# Mutations in a nanobody designed against a MalT-like TPR protein

The target was the MalT-like TPR region domain-containing protein of Merismopedia glauca.

Target sequence: MNGQCYALLMLGFIHLWQDDYPRAISYFQDTLSQAKLYRYKHHMAISLAQLSYIYSGTDRIDLAQKLAKQALAVARKTDNAFFQLHH

Starting nanobody, numbered sequentially along the chain: QVQLVESGGGLVQAGGSLRLSCAASGSISGILVMGWYRQAPGKERELVAAISNRGYASYADSVKGRFTISRDNAKNTVYLQMNSLKPEDTAVYYCNFWIIPGDNSGKGPEDYWGKGTPVTVSS

Predicted starting complex, target first:
């Protein structure tokens, strides 16, 4: 399952690099849901940040800001993950 | 506002079955993960099962092979089929939706919780 989450993340980046924002959003959302399901906090932080980046280029600035805040919050938990990875 | 409404709990004898349902009230999109948690008296709340928007499911080891989670995205509803129930399955069961709104609701991904439905399995 970790490899599938990583593949979904890479597909998100591929479509982002092709300026295919609808598909990039869909793959980052799929990555986010799978990362939440399996508690892959690193993938969760990355996918939230990429969704924030995409929305920051739209009229949905409020959503982009909240996604960035949540990405930061998850990333800070990942930075402290040594004590949490023992499960 | 999103409100989660659980149903299907109750009293059942060991070996029996129950089917829990949980539906979101109101208009809602962006439900990425739906799940069921349970809390027995004096114990911490624990994950029972969760299911992604693509239908991938994860289960606690204690319920694998006995419980099945499913979701109906058109109805914003999650189900838990509980078979071969044991007295140790006795708990309050809470549904949980993890939602990223698609509109200017002002919220990023957040957990929404039901109020819980009690399940009692007698021996």
């Amino acid at each position: 399952m970790n490899g599938q989450c990583y593949a979904l993340l890479m597909l998100g980046f591929i479509h982002l690099w092709q300026d295919d924002y609808p598909r990039a959003i869909s793959y980052f959302q799929d990555t986010l849901s799978q990362a939440k399901l399996y508690r892959y906090k690193h993938h969760m932080a990355i996918s939230l940040a990429q969704l924030s980046y995409i929305y920051s280029g739209t009229d949905r600035i409020d959503l982009a800001q909240k996604l960035a805040k949540q990405a930061l919050a998850v990333a800070r938990k990942t930075d402290n993950a040594f004590f949490q990875l023992h499960h | 506002q999103v409100q989660l409404v659980e149903s299907g709990g109750g009293l059942v004898q060991a070996g029996g079955s129950l089917r829990l349902s949980c539906a979101a009230s109101g208009s809602i999109s962006g439900i990425l993960v739906m799940g069921w948690y349970r809390q027995a008296p004096g114990k911490e709340r624990e994950l029972v099962a969760a299911i992604s928007n693509r239908g991938y499911a994860s289960y606690a080891d204690s319920v694998k092979g006995r419980f099945t989670i499913s979701r109906d995205n058109a109805k914003n509803t999650v189900y838990l089929q509980m078979n071969s129930l044991k007295p140790e399955d006795t708990a309050v069961y809470y549904c949980n939706f993890w939602i990223i709104p698609g509109d200017n609701s002002g919220k990023g991904p957040e957990d929404y919780w039901g109020k819980g439905t009690p399940v009692t399995v007698s021996s």

All structures, gains, losses and neutral effects described here were computed rather than measured.

## Round 1: p.Gly102Phe

In CDR3, Gly102 hydrogen-bonded through its backbone to target Arg60. Phenylalanine here was computed to be neutral, so the starting design remained the template. The ring packed against target Gln29, Tyr55 and Leu63, but binder Pro109 lost its backbone bond to target Gln70, possibly offsetting the gain.

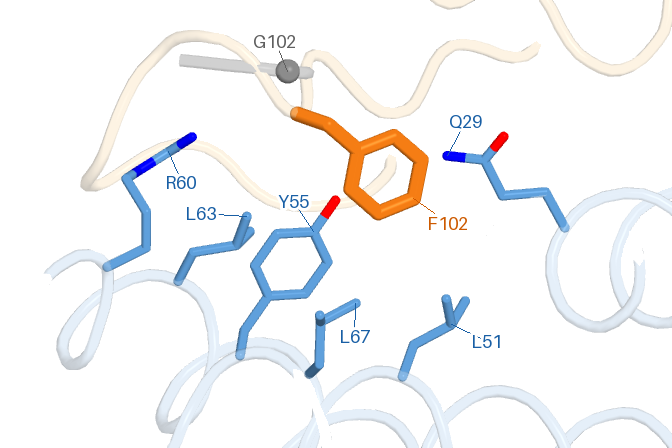
The p.Gly102Phe site (old residue gray, new orange), with target residues including Gln29, Tyr55, Arg60 and Leu63 in blue. The close-ups each come from a single predicted structure, whose polar contacts are dashed; a bond that most other predictions lack is treated as absent in the text.

## Round 2: p.Leu32Pro, p.Arg54Lys and p.Tyr56Phe

Leu32 of CDR1 lay against the target's own Leu32, while in CDR2 Arg54 formed a salt bridge with target Asp30 and Tyr56 hydrogen-bonded to target Gln4. Together, the mutations were predicted to destabilize the complex and were dropped. No reliable binding arrangement emerged, and no single mutation could be blamed.

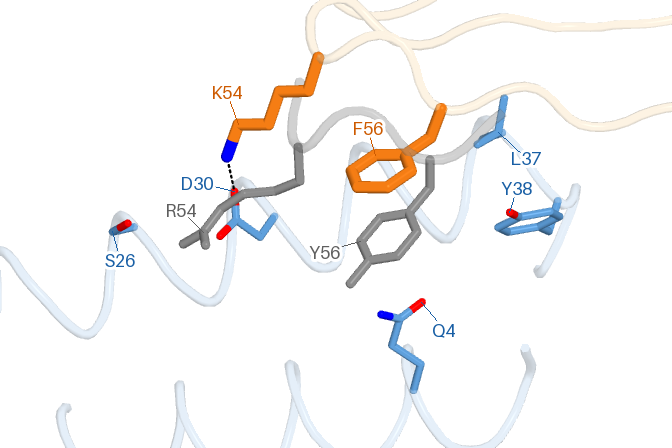
The p.Tyr56Phe and p.Arg54Lys sites, with target Gln4, Ser26 and Asp30.

## Round 3: p.Ala50Gly

Ala50 of CDR2 only grazed target Leu37. Removing its methyl group was computed to be favorable, and the variant became the template. Glycine was similarly marginal, but binder Ala57 gained a backbone hydrogen bond to target Tyr38, perhaps because the neighboring strand could settle differently.

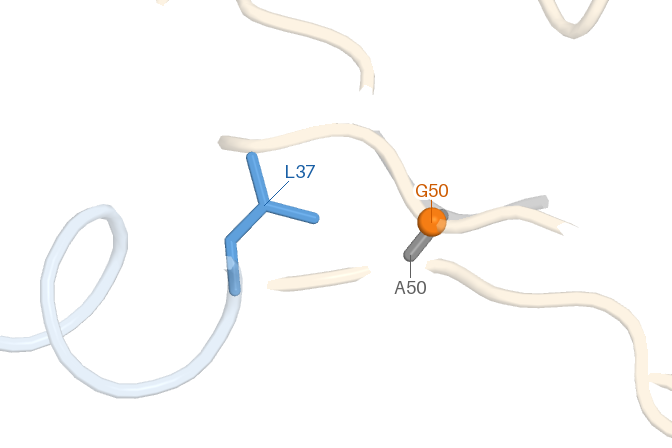
The p.Ala50Gly site beside target Leu37.

## Round 4: p.Asn104Asp

Asn104 of CDR3 hydrogen-bonded to target Arg60. Aspartate left predicted stability about the same, and the template stood. Despite its complementary charge, it made only glancing contact with that arginine.

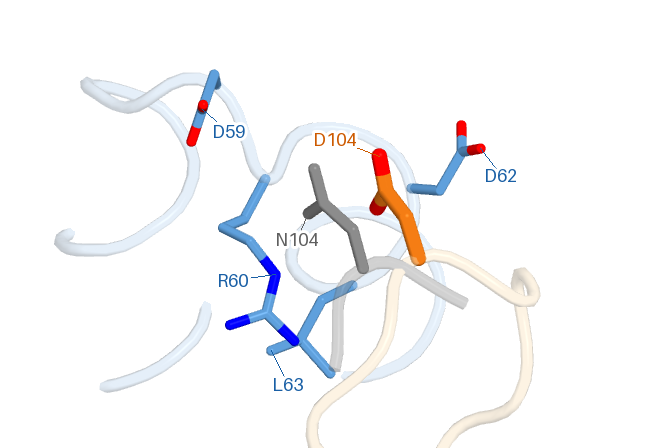
The p.Asn104Asp site, with target Asp59, Arg60 and Asp62.

## Round 5: p.Pro101Ile

Pro101 of CDR3 scarcely reached target Arg60. The mutation was computed to make little difference and was not kept. Isoleucine packed against target Tyr55 and Leu63, but the loss of backbone bonds to target Tyr38 and Arg60 may have canceled the benefit.

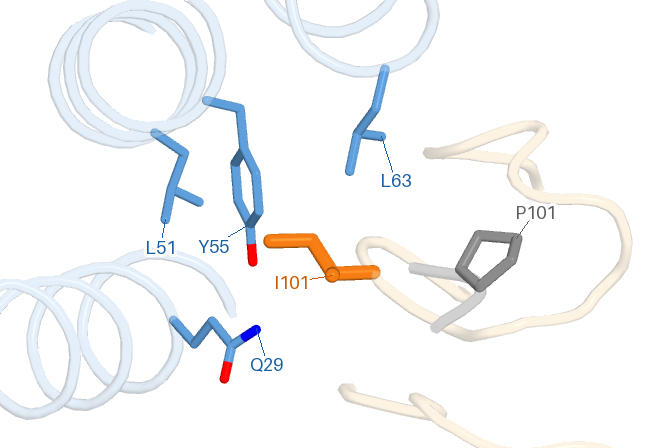
The p.Pro101Ile site, with target Tyr55 and Leu63.

## Round 6: p.Gly102Asp

Binder Gly102 still held target Arg60 through its backbone. Aspartate was predicted to stabilize the complex greatly and entered the template. It formed a salt bridge with that arginine, while binder Leu32 and Asn53 gained backbone bonds to target Ser33. Since phenylalanine had been neutral here, charge probably mattered more than added bulk.

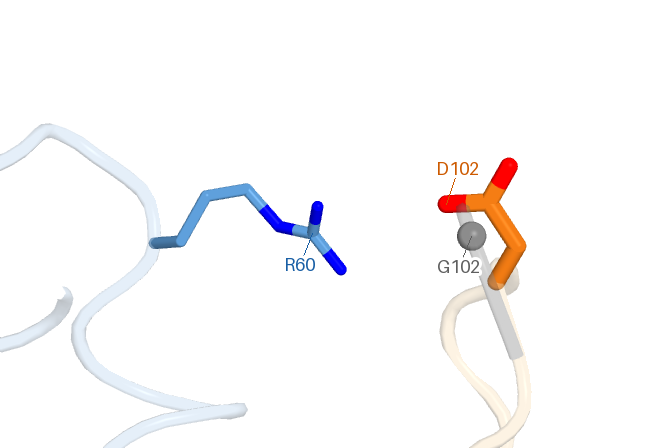
The p.Gly102Asp site beside target Arg60.

## Round 7: p.Asn53Gly

Asn53 of CDR2 hydrogen-bonded to target Asp30 and Ser33. Glycine was computed to be strongly unfavorable and was discarded. The variant could not be placed confidently on the target, suggesting that the amide had helped anchor the loop.

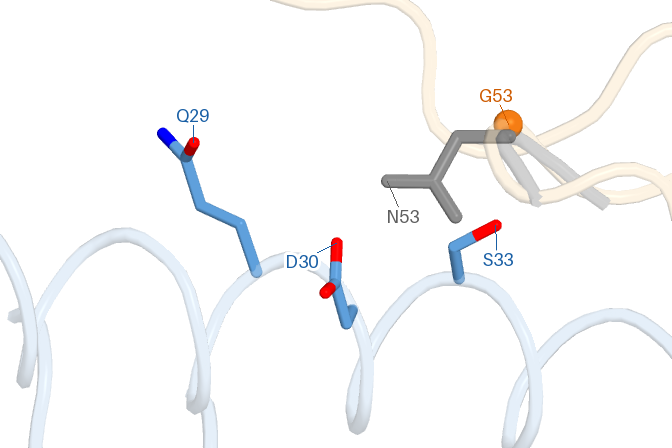
The p.Asn53Gly variant laid onto the template's pose, with target Gln29, Asp30 and Ser33.

## Round 8: p.Ser29Phe

Ser29 of CDR1 had no lasting contact with the target. Its replacement was predicted to destabilize the complex, so serine stayed. The new ring reached target Tyr55, and the contacts did not explain the decline.

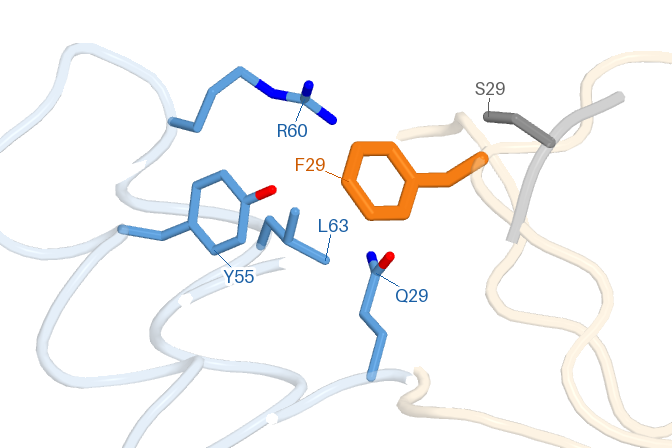
The p.Ser29Phe site, with the old binder laid onto the new pose near target Gln29 and Tyr55.

## Round 9: p.Pro109Phe

Pro109 of CDR3 rested on target Leu67 and Gln70. Phenylalanine was computed to be unfavorable, leaving the template unchanged. The ring nestled among target Leu32, Leu48, Leu51 and Leu67, but CDR1 and CDR2 lost contacts with target Ser33 and Asp30. Filling this hydrophobic patch may have pulled the other loops out of register.

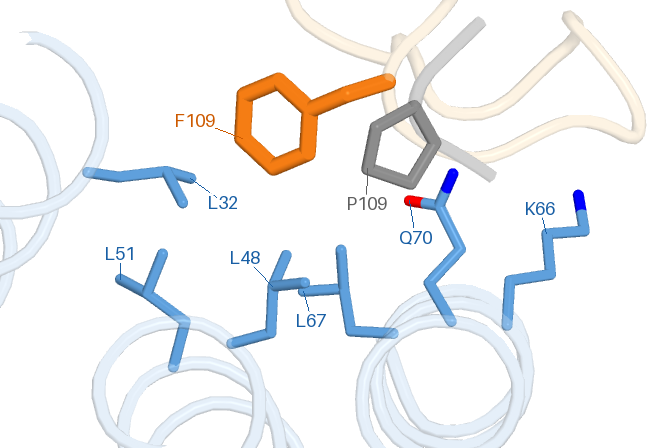
The p.Pro109Phe site, with target Leu32, Leu48, Leu51 and Leu67.

## Round 10: p.Tyr56Leu, p.Pro101Asn and p.Pro109Phe

Binder Tyr56 bonded to target Gln4, Pro101 skimmed target Arg60, and Pro109 lay on target Leu67 and Gln70. The combination was predicted to stabilize the complex and became the template.

The binder shifted. Leu56 packed against target Asp30, Asn101 made a backbone bond to target Lys66, and Phe109 met target Leu32, Leu48 and Leu67, with a backbone bond to Gln70. Binder Asp102 no longer paired with target Arg60. The shift may have accommodated a ring that had been unfavorable alone, although no mutation could be credited separately.

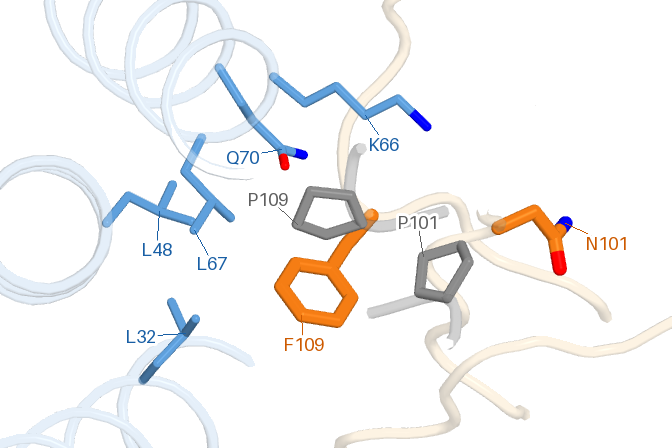
The p.Pro109Phe and p.Pro101Asn sites, with target Leu32, Leu48, Lys66 and Leu67.

## Round 11: p.Ile100Thr

Ile100 of CDR3 leaned on target Lys66. A large destabilization was predicted for threonine, which was rejected. The smaller, more polar residue kept no steady target contact, and binder Asn53 lost its bond to target Gln29. Isoleucine's hydrocarbon bulk probably helped seat the loop.

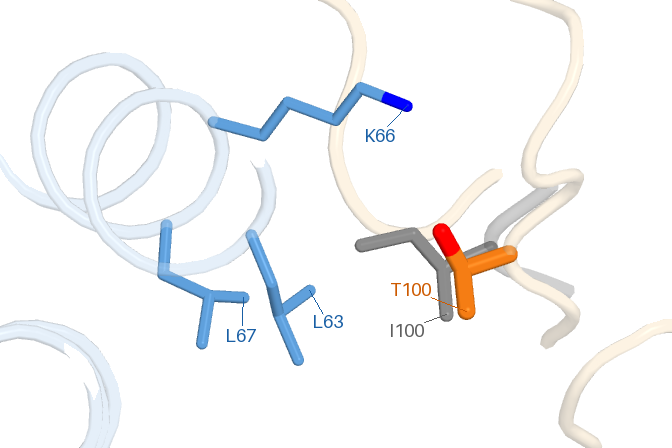
The p.Ile100Thr site, with target Leu63, Lys66 and Leu67.

## Round 12: p.Ser52Arg

Ser52 of CDR2 hydrogen-bonded to target Asp30. Arginine was computed to be highly unfavorable and was not adopted. No dependable model of the complex resulted; although its charge suited aspartate, arginine may have been too large for the space.

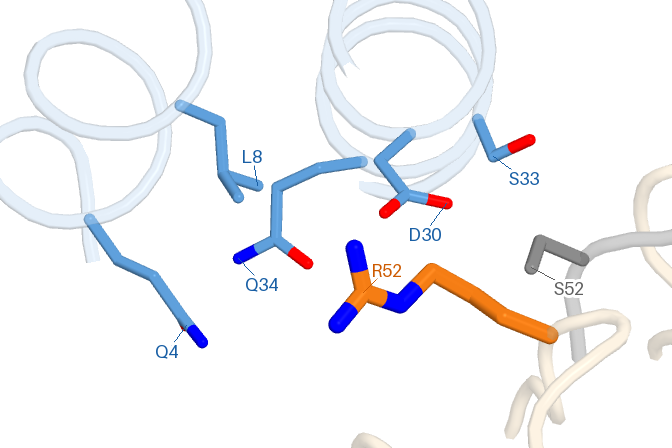
The p.Ser52Arg site, with target Asp30, Ser33 and Gln34.

## Round 13: p.Trp98Phe

Trp98 of CDR3 covered target Leu32, Lys36 and Met44. Phenylalanine was predicted to destabilize the complex severely, so tryptophan remained. The smaller ring no longer reached target Leu32, and binder Phe109 lost its hold on target Leu67 and Gln70. The broad indole apparently supported the surrounding packing.

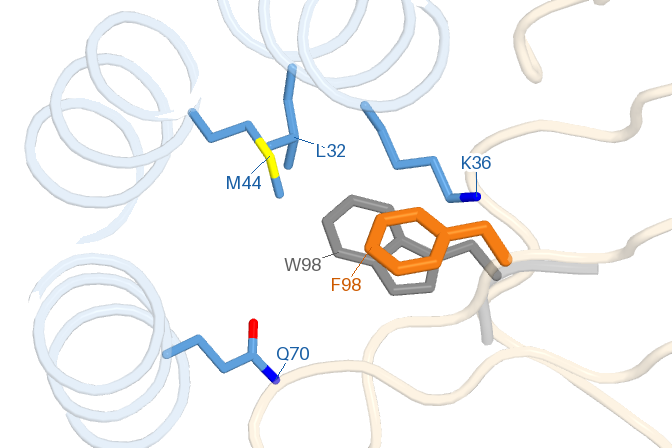
The p.Trp98Phe site, with target Leu32, Lys36 and Met44.

## Round 14: p.Gly106Glu

Gly106 of CDR3 brushed target Lys66 and Lys69. The mutation was computed to be unfavorable and was set aside. Glutamate did form a salt bridge with target Lys69, so the cost may have lain outside the contacts, perhaps in a loop shape that favored glycine.

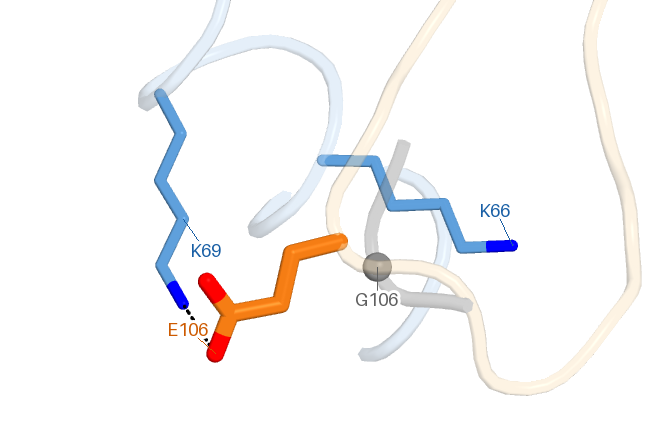
The p.Gly106Glu site, with target Lys66 and Lys69.

## Round 15: p.Leu32Phe, p.Gly50Ser and p.Asp102Ser

Binder Leu32 packed against target Gln29 and Leu32, whereas binder Gly50 and Asp102 lightly touched target Leu37 and Lys66, respectively. This set was predicted to be strongly destabilizing and was dropped. Its placement on the target was uncertain, and the individual effects could not be separated.

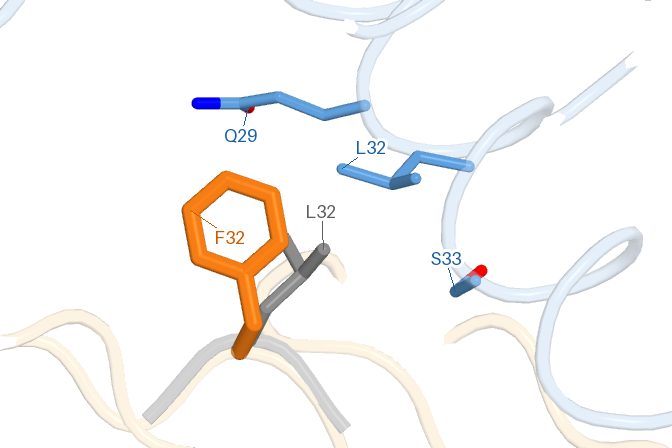
The p.Leu32Phe site, with target Gln29, Leu32 and Ser33.

## Round 16: p.Arg54His

Arg54 of CDR2 touched target Ser26 and formed a salt bridge with target Asp30. Histidine was computed to be favorable and joined the template. It packed against both residues and hydrogen-bonded to target Gln29, while binder Asp102 regained its bridge to target Arg60. A compact polar ring may have fitted this helix better than a long charged chain.

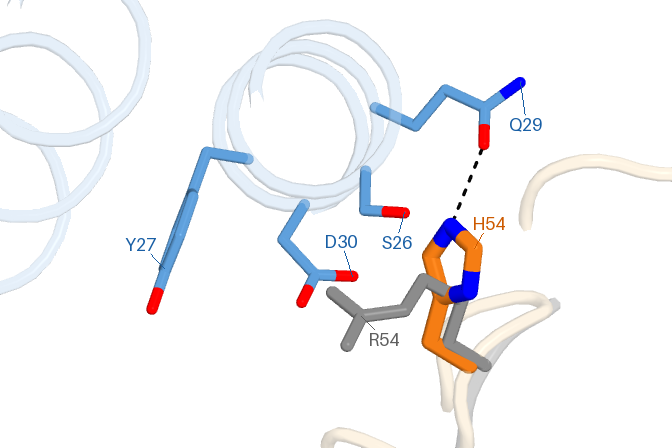
The p.Arg54His site, with target Ser26, Gln29 and Asp30.

## Round 17: p.Gly50Arg, p.Asn53Phe and p.Tyr59Arg

Within CDR2, Asn53 bonded to target Gln29, while Gly50 and Tyr59 hardly met target Leu37 and Tyr38, respectively. The mutations were jointly computed to be very unfavorable, and the template stood. No convincing pose emerged. Crowding or loss of the amide could have contributed, but neither was isolated.

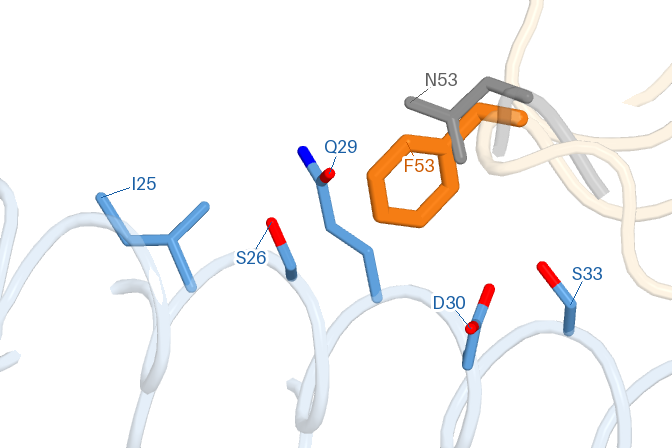
The p.Asn53Phe site in the variant laid onto the template's pose, with target Gln29, Asp30 and Ser33.

## The resulting design

The best design came from round 16 and carried p.Ala50Gly, p.Arg54His, p.Tyr56Leu, p.Pro101Asn, p.Gly102Asp and p.Pro109Phe. Its confidently modelled complex was predicted to be far more stable than the starting one.

Final sequence: QVQLVESGGGLVQAGGSLRLSCAASGSISGILVMGWYRQAPGKERELVAGISNHGLASYADSVKGRFTISRDNAKNTVYLQMNSLKPEDTAVYYCNFWIINDDNSGKGFEDYWGKGTPVTVSS

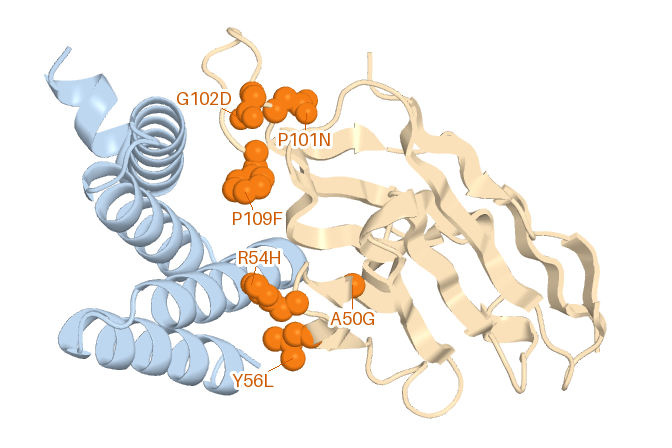
The whole final complex, with the target pale blue, the binder pale orange and the mutated side chains as orange spheres.

## What this target wanted from a binder

In CDR3, the predictions favored large hydrophobic residues: Trp98 against target Leu32, Lys36 and Met44, Ile100 against target Lys66, and Phe109 among the target's leucines, although Phe109 was favorable only in a set with Leu56 and Asn101. Acidic Asp102 and Asp111 complemented target Arg60 and Lys36.

In CDR2, they favored glycine at position 50 and compact hydrogen-bonding residues, Ser52, Asn53 and His54, facing target Gln29 and Asp30. Binder Leu32, Val33 and Leu47 added nonpolar packing along the same helix.

The predictions argued against shrinking binder Trp98 or Ile100, stripping Asn53 of its side chain, or placing bulky residues at Ser29, Ser52 or Gly106. A new contact alone did not ensure a computed gain, particularly when others were lost elsewhere.